Stepwise substitutions in a minibinder against a KTSC domain-containing protein

The target is a KTSC domain-containing protein.

Target sequence: MAFRDFAPFTSSSIQALRYDEGTQVLQVLFNNGGVYEYYGVPARMAEEFERSESKGVFLAANLKGHYRYSRV

Starting minibinder: SLEDDIKRVTRLAARDLVEQGKEEFGYVLELPEGRRATADVEKISDNLYRVEAAVYQKIGEGINPSENYKPIKELAFSLTKEELLAVANQ

Predicted complex (target, then binder):
Amino acid sequence: MAFRDFAPFTSSSIQALRYDEGTQVLQVLFNNGGVYEYYGVPARMAEEFERSESKGVFLAANLKGHYRYSRV
Amino acid sequence: SLEDDIKRVTRLAARDLVEQGKEEFGYVLELPEGRRATADVEKISDNLYRVEAAVYQKIGEGINPSENYKPIKELAFSLTKEELLAVANQ
Repeated sequence: MAFRDFAPFTSSSIQALRYDEGTQVLQVLFNNGGVYEYYGVPARMAEEFERSESKGVFLAANLKGHYRYSRV
Repeated sequence: SLEDDIKRVTRLAARDLVEQGKEEFGYVLELPEGRRATADVEKISDNLYRVEAAVYQKIGEGINPSENYKPIKELAFSLTKEELLAVANQ
């Protein structure tokens, strides 16, 4: 029902990541203000994303092209 | 065929982008025999849309897609608004 923020991290492009387990939506907030939502993301995937060392690399390798998404 | 798979996933992504009024939409279509087709449709300007599409073959059973799928076809092209709407209505 509500988004949970990822623990703070440093990224050249990503400002924040949020996940709503109830809807399985992962939200990516970019530094330039762009907001993307990834759909059908399992909780295990969101947990691995939160633990990853590079959010940009993880997103490109594991989410883009593998989950439906839109720019909101 | 791989070309048919790309056409189909592109149609679905274009349709959803138009119906939902999004500036970008990425679609994933699960296919038989461990294949997956994907398309990203992005509005670049009022009359210019960029499409990036691919077909992947499953090569593993892990949780991470980067370990489980290998691209077997990739295609990128542009559409005008008229062409996008025609694709979305196929």

All structures and binding changes described here are computed predictions, and none has been checked by experiment.

1. The first step makes Y27R in the binder's first strand, where the tyrosine lies against target R68 and hydrogen bonds to it. Computed binding stays about level, so the starting design remains the baseline. The arginine still touches R68 but trades the hydrogen bond for a close pairing of positive charges. New contacts from binder I63 and N64 to target E48 and F58 may offset that cost.

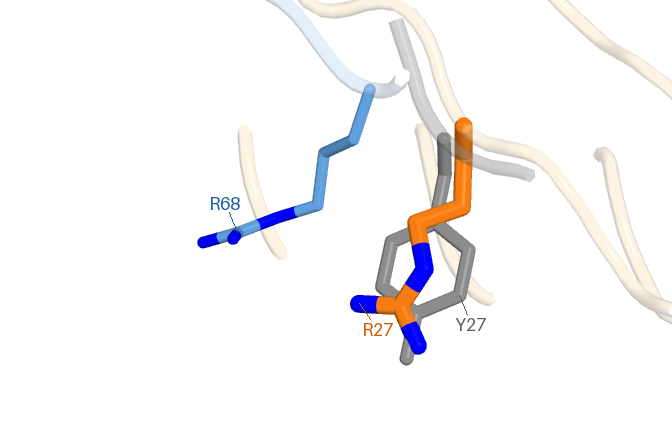
Y27R beside target R68, with the old side chain in gray, the new one in orange and the target in blue. The close-ups each come from a single predicted structure, whose polar contacts are dashed; some don't hold up in repeat predictions, and the text doesn't count them.

2. V28F and D40L are tried together. Binder V28 rests on target H66, Y67 and R68, with a backbone hydrogen bond to R68, while D40, in the second strand, touches and hydrogen bonds to target Y69. Computed binding goes down, and neither substitution is kept. The complex cannot be modelled reliably, which leaves the new contacts and the cause unknown.

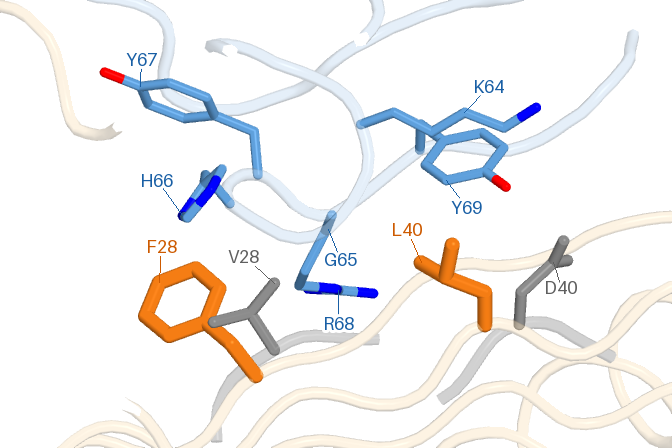
V28F and D40L with the target stretch from K64 to Y69.

3. N64L changes a binder loop asparagine that only grazes target M45, E48 and N62. Computed binding goes up sharply, and this design becomes the baseline. The leucine settles against those residues and target F58. Methionine and phenylalanine offer a greasy surface, which probably suits leucine better than a polar amide that must give up water to approach it.

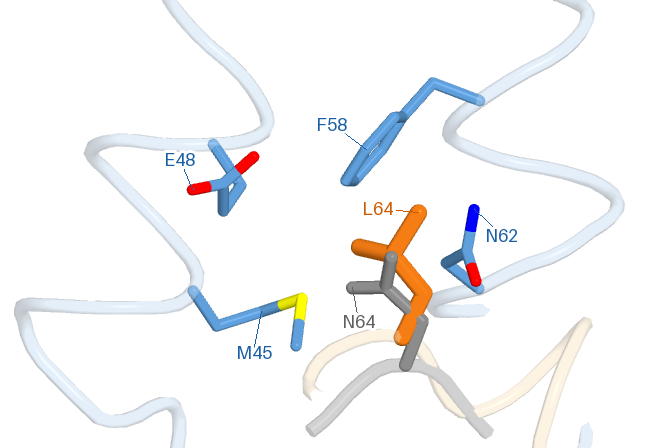
N64L among target M45, E48, F58 and N62.

4. Next comes F25V, at a first-strand phenylalanine that leans on target S70. Computed binding rises, and valine joins the baseline. It keeps the S70 contact, and binder D16 gains a salt bridge to target R68, although hydrogen bonds from binder E24 to target Y69 and from binder Y27 and V28 to R68 disappear. Valine's branched shape favors strands, so it may steady this edge of the binder.

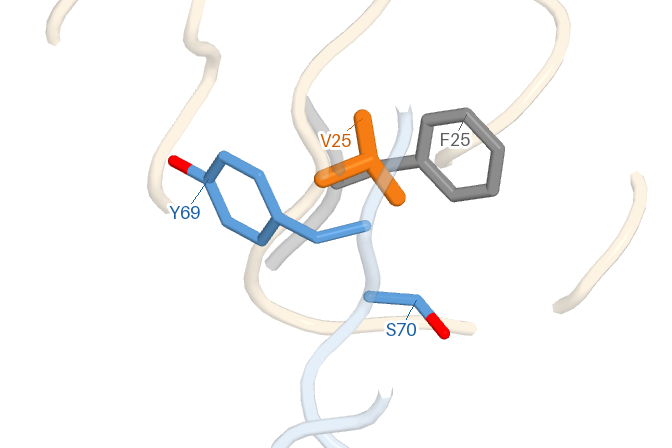
F25V next to target Y69 and S70.

5. This step pairs G26E with P65Y. Binder G26, in the first strand, hydrogen bonds backbone to backbone with target Y69, and loop residue P65 sits against target M45, N62 and H66. Computed binding falls steeply, and the baseline stands. No dependable bound structure emerges. Either larger side chain could crowd the interface, but this step cannot separate their effects.

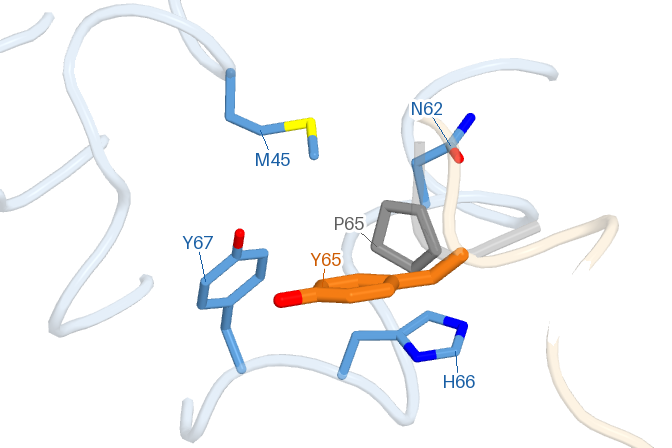
P65Y with target M45, N62, H66 and Y67.

6. E82A replaces a glutamate in the binder's second helix that has no lasting contact with the target. Computed binding is essentially unchanged, and the substitution is set aside. Alanine makes no steady contact either, so the position is probably too remote from the interface to matter much.

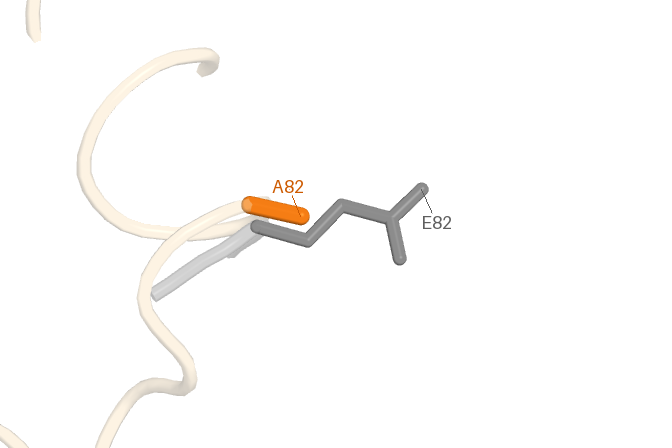
E82A, with no target residue near enough to be drawn.

7. V28P and S66A come together. Binder V28 now touches target H66 and Y67, while loop residue S66 rests on target A61 and hydrogen bonds to N62 through both backbone and side chain. Computed binding goes up, and both enter the baseline. Proline extends its contact to target R68, and alanine keeps all but the side-chain bond. Target H66 also gains a hydrogen bond from binder R36 and contact with binder Y69. Proline may stiffen the strand in a useful shape, though the gain cannot be assigned to either substitution.

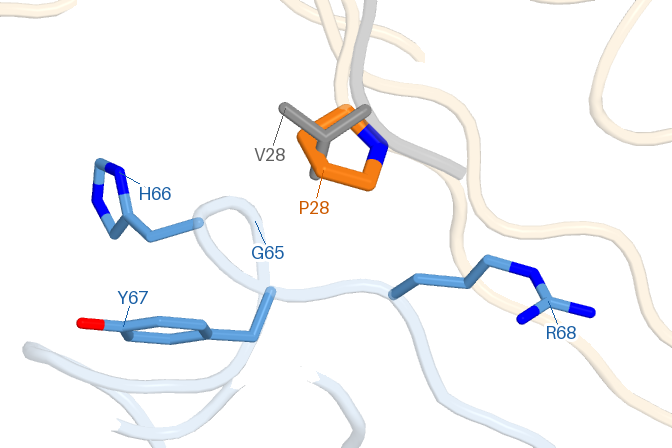
V28P alongside target G65, H66, Y67 and R68.

8. The next pair is Q20D and P65H. Binder Q20, in the first helix, only brushes target R68, whereas P65 nestles against target M45, N62 and H66. A large drop in computed binding leaves the baseline as it is. The aspartate makes no steady contact. The histidine hydrogen bonds to target Y67 but leaves M45, as does binder L64, and binder Y56 loses target H66. A displaced loop is a plausible cause, although Q20D may contribute.

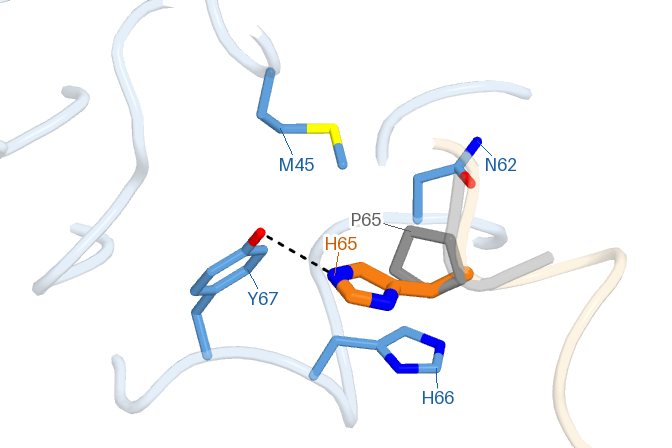
P65H near target M45, N62, H66 and Y67.

9. K22E reverses the charge of a binder loop residue that touches target S70. Computed binding goes down sharply, so lysine stays. Glutamate still touches S70, and the contacts do not explain the loss. One possibility is electrostatic, since the new negative charge directly precedes the binder's own E23 and E24.

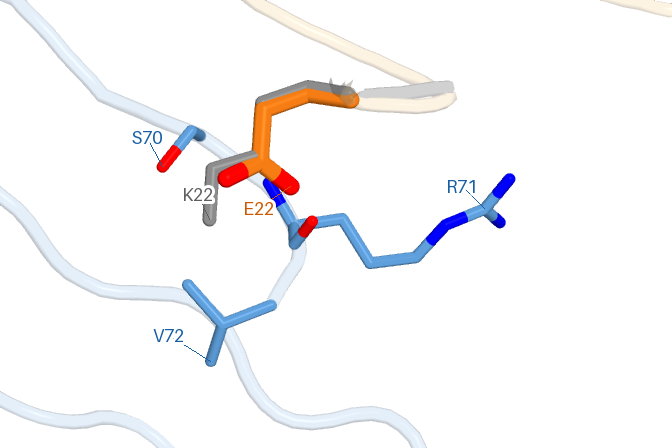
K22E beside target S70, R71 and V72.

10. K22W changes the same lysine on target S70, now with Y56T, at a third-strand tyrosine that lies against target H66. Computed binding drops far below the baseline, and the pair is discarded. Tryptophan retains the S70 contact, but the short threonine no longer reaches H66. Losing the positive charge, the aromatic contact or both could account for the result.

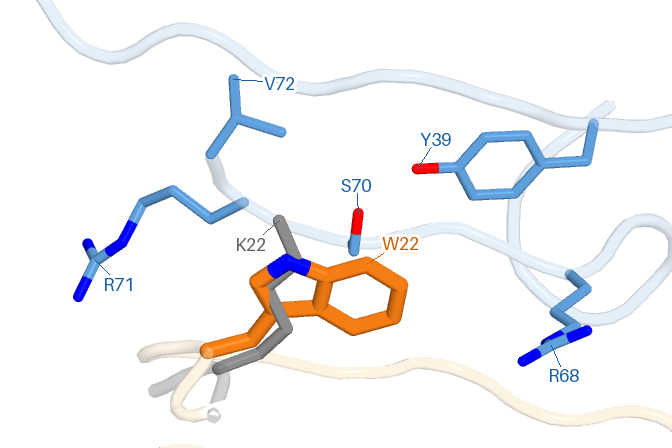
K22W with target Y39, R68, S70, R71 and V72.

11. T38S and L84V each trim a binder side chain. T38, in the second strand, sits on target G65, while L84, in the second helix, has no regular target contact. Computed binding goes up, and both are carried forward. Serine stays on G65, valine remains off the interface, and binder R36 now lies against target H66. The smaller serine may allow a closer fit, but neither substitution is tested alone.

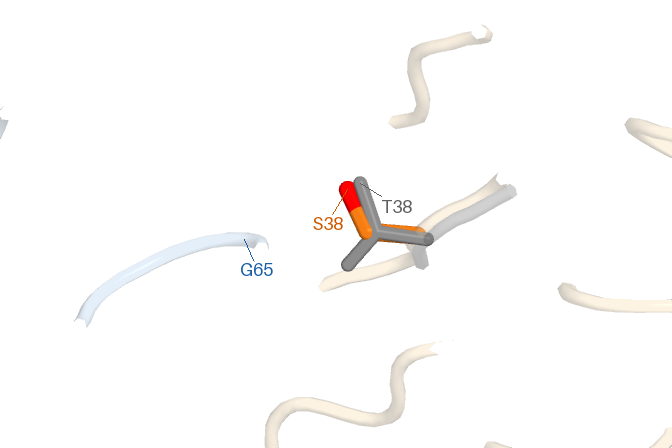
T38S next to target G65.

12. V25A is combined with P65I. Binder V25 touches target S70, and P65 meets target M45, N62 and H66. Computed binding falls a long way, and neither is adopted. Alanine only skims the target. Isoleucine keeps N62 and H66 but misses M45, and neighboring binder L64 loses target M45 and E48. As in step 8, replacing the proline may unsettle the leucine, though the thinner contact at binder position 25 could matter too.

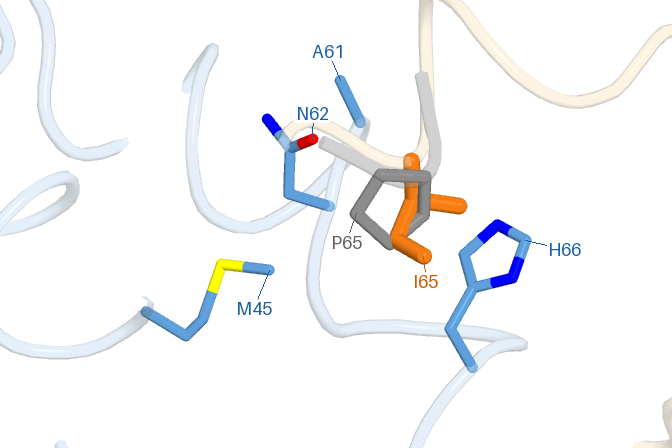
P65I among target M45, A61, N62 and H66.

13. G26E now appears alone, at the binder glycine whose backbone pairs with target Y69. Computed binding goes down steeply, and glycine is retained. The backbone bond survives, and the glutamate hydrogen bonds to the backbone of target G65. It also presses on target Y69, which binder D40 no longer lies against. A side chain here probably intrudes on a close fit, and a partly buried charge may cost more than the added bond returns.

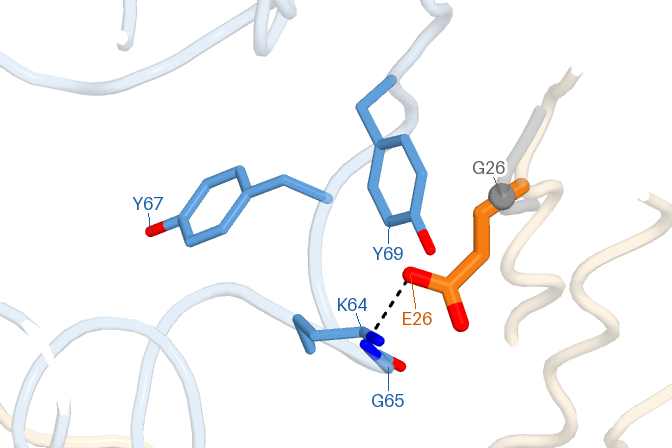
G26E with target K64, G65, Y67 and Y69.

14. R36Y and D40R both alter the second strand. Binder R36 touches and hydrogen bonds to target H66, and D40 does the same with target Y69. The result is a large fall in computed binding, so the baseline holds. The new tyrosine preserves both interactions with H66, while the arginine touches target Y69 without a hydrogen bond. That missing bond or the rearranged charges may be responsible.

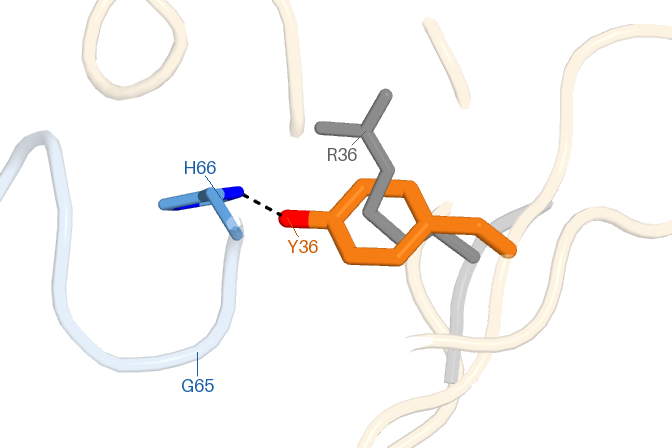
R36Y beside target G65 and H66.

15. This step makes K22R, at the binder lysine on target S70, and D40H, at the aspartate that touches and hydrogen bonds to target Y69. Computed binding hardly moves, and the baseline is unchanged. Arginine keeps S70 and reaches target V72, while histidine retains only the hydrogen bond. Preserving the positive charge and that bond may be enough, although opposing effects could also cancel.

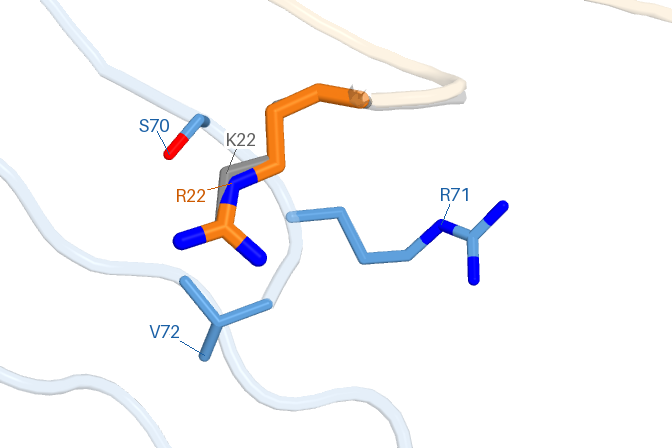
K22R near target S70, R71 and V72.

16. E24L is paired with Y69S. Binder E24, in the first strand, touches and hydrogen bonds to target Y36 and pairs with the backbone of target R71. The binder's own Y69, in the fourth strand, rests on target H66. Computed binding goes down, and both are left out. Leucine keeps the backbone pairing and touches target Y36, Y69 and R71, but loses the bond to Y36. Serine leaves H66, as does binder Y56. These losses may outweigh the gains, which include a salt bridge from binder E42 to target R71.

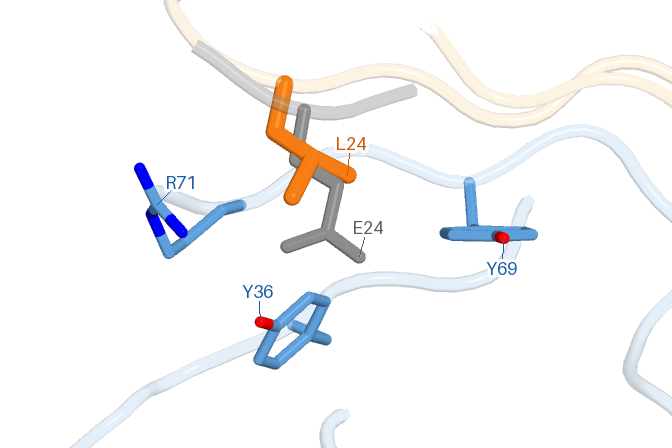
E24L with target Y36, Y69 and R71.

17. P28L and R36K follow. Binder P28 lies across target H66, Y67 and R68, and R36 touches and hydrogen bonds to H66. Computed binding declines, so the baseline keeps proline and arginine. Lysine reproduces the H66 interactions, whereas leucine loses R68. That lost contact or a looser backbone may explain the decline, though an effect of the lysine cannot be excluded.

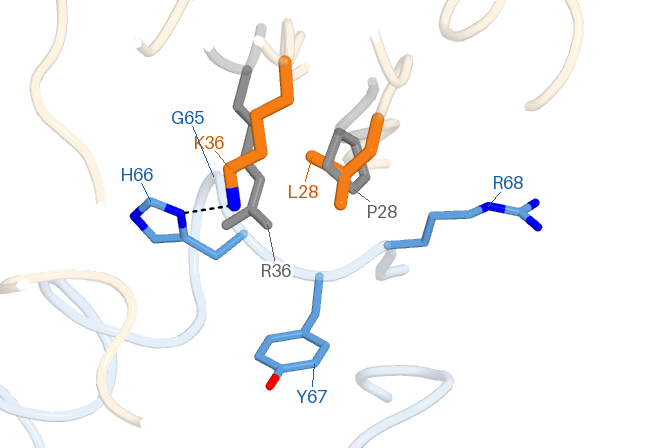
P28L and R36K around target G65, H66, Y67 and R68.

18. V25W places a large aromatic side chain where the binder's valine touches target S70. Computed binding goes down, and valine remains. Tryptophan reaches target Y39 as well as S70, and binder E24 and E42 gain contacts, but the salt bridge from binder D16 to target R68 is lost and binder R36 no longer lies against target H66. Together with step 4, this suggests that bulk here disturbs the fit nearby.

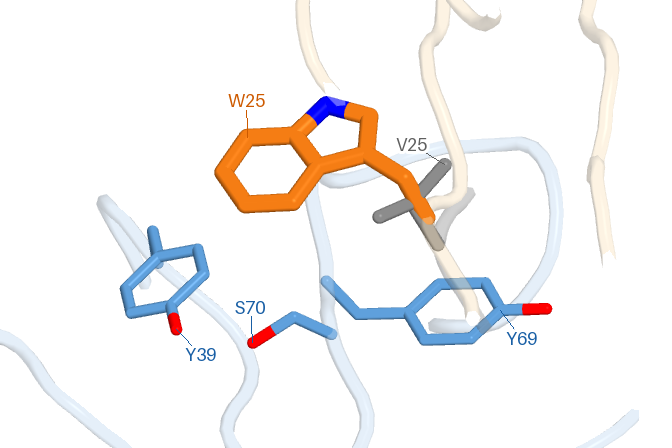
V25W next to target Y39, Y69 and S70.

The best design overall is the baseline from step 11, which carries F25V, V28P, T38S, N64L, S66A and L84V. Its computed binding is far above that of the starting design, and its interface is predicted with confidence.

Final minibinder: SLEDDIKRVTRLAARDLVEQGKEEVGYPLELPEGRRASADVEKISDNLYRVEAAVYQKIGEGILPAENYKPIKELAFSLTKEEVLAVANQ

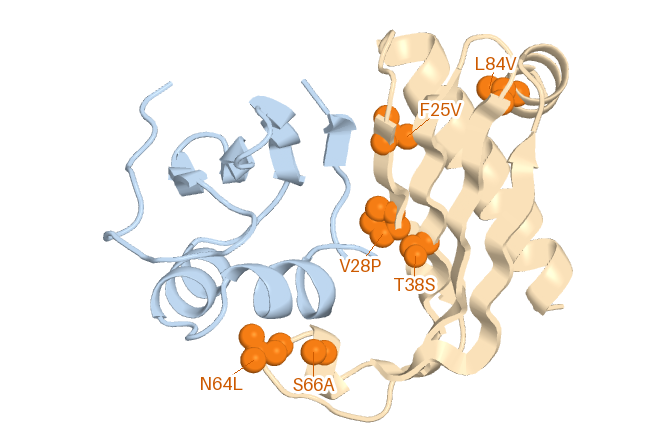
The whole final complex, with the target in pale blue, the binder in pale orange and side chains that differ from the start as orange spheres.

Against this target, the predictions favor a binder strand that pairs with the backbone of target Y69 and R71, together with a loop that covers the patch around target M45 and F58. In that loop, a hydrophobic leucine at position 64 brings the clearest gain, and P65 appears to hold it in place. The strand does best with compact valine at 25, glycine at 26 and a glutamate at 24 that hydrogen bonds to target Y36.

Around these, the favored design surrounds target H66 with binder P28, R36, Y56 and Y69, places small residues at binder positions 38 and 66, and hydrogen bonds to target Y69 from position 40. The evidence for these choices, as for E24 and P65, comes from paired substitutions. It also keeps a positive charge at binder position 22 and a salt bridge from D16 to target R68.

On the binder, the predictions argue against glutamate at 22 or 26 and large aromatics at 25, and every step that replaces P65 lowers computed binding sharply. Added contacts are a poor guide on their own, since several designs gain them while computed binding goes down.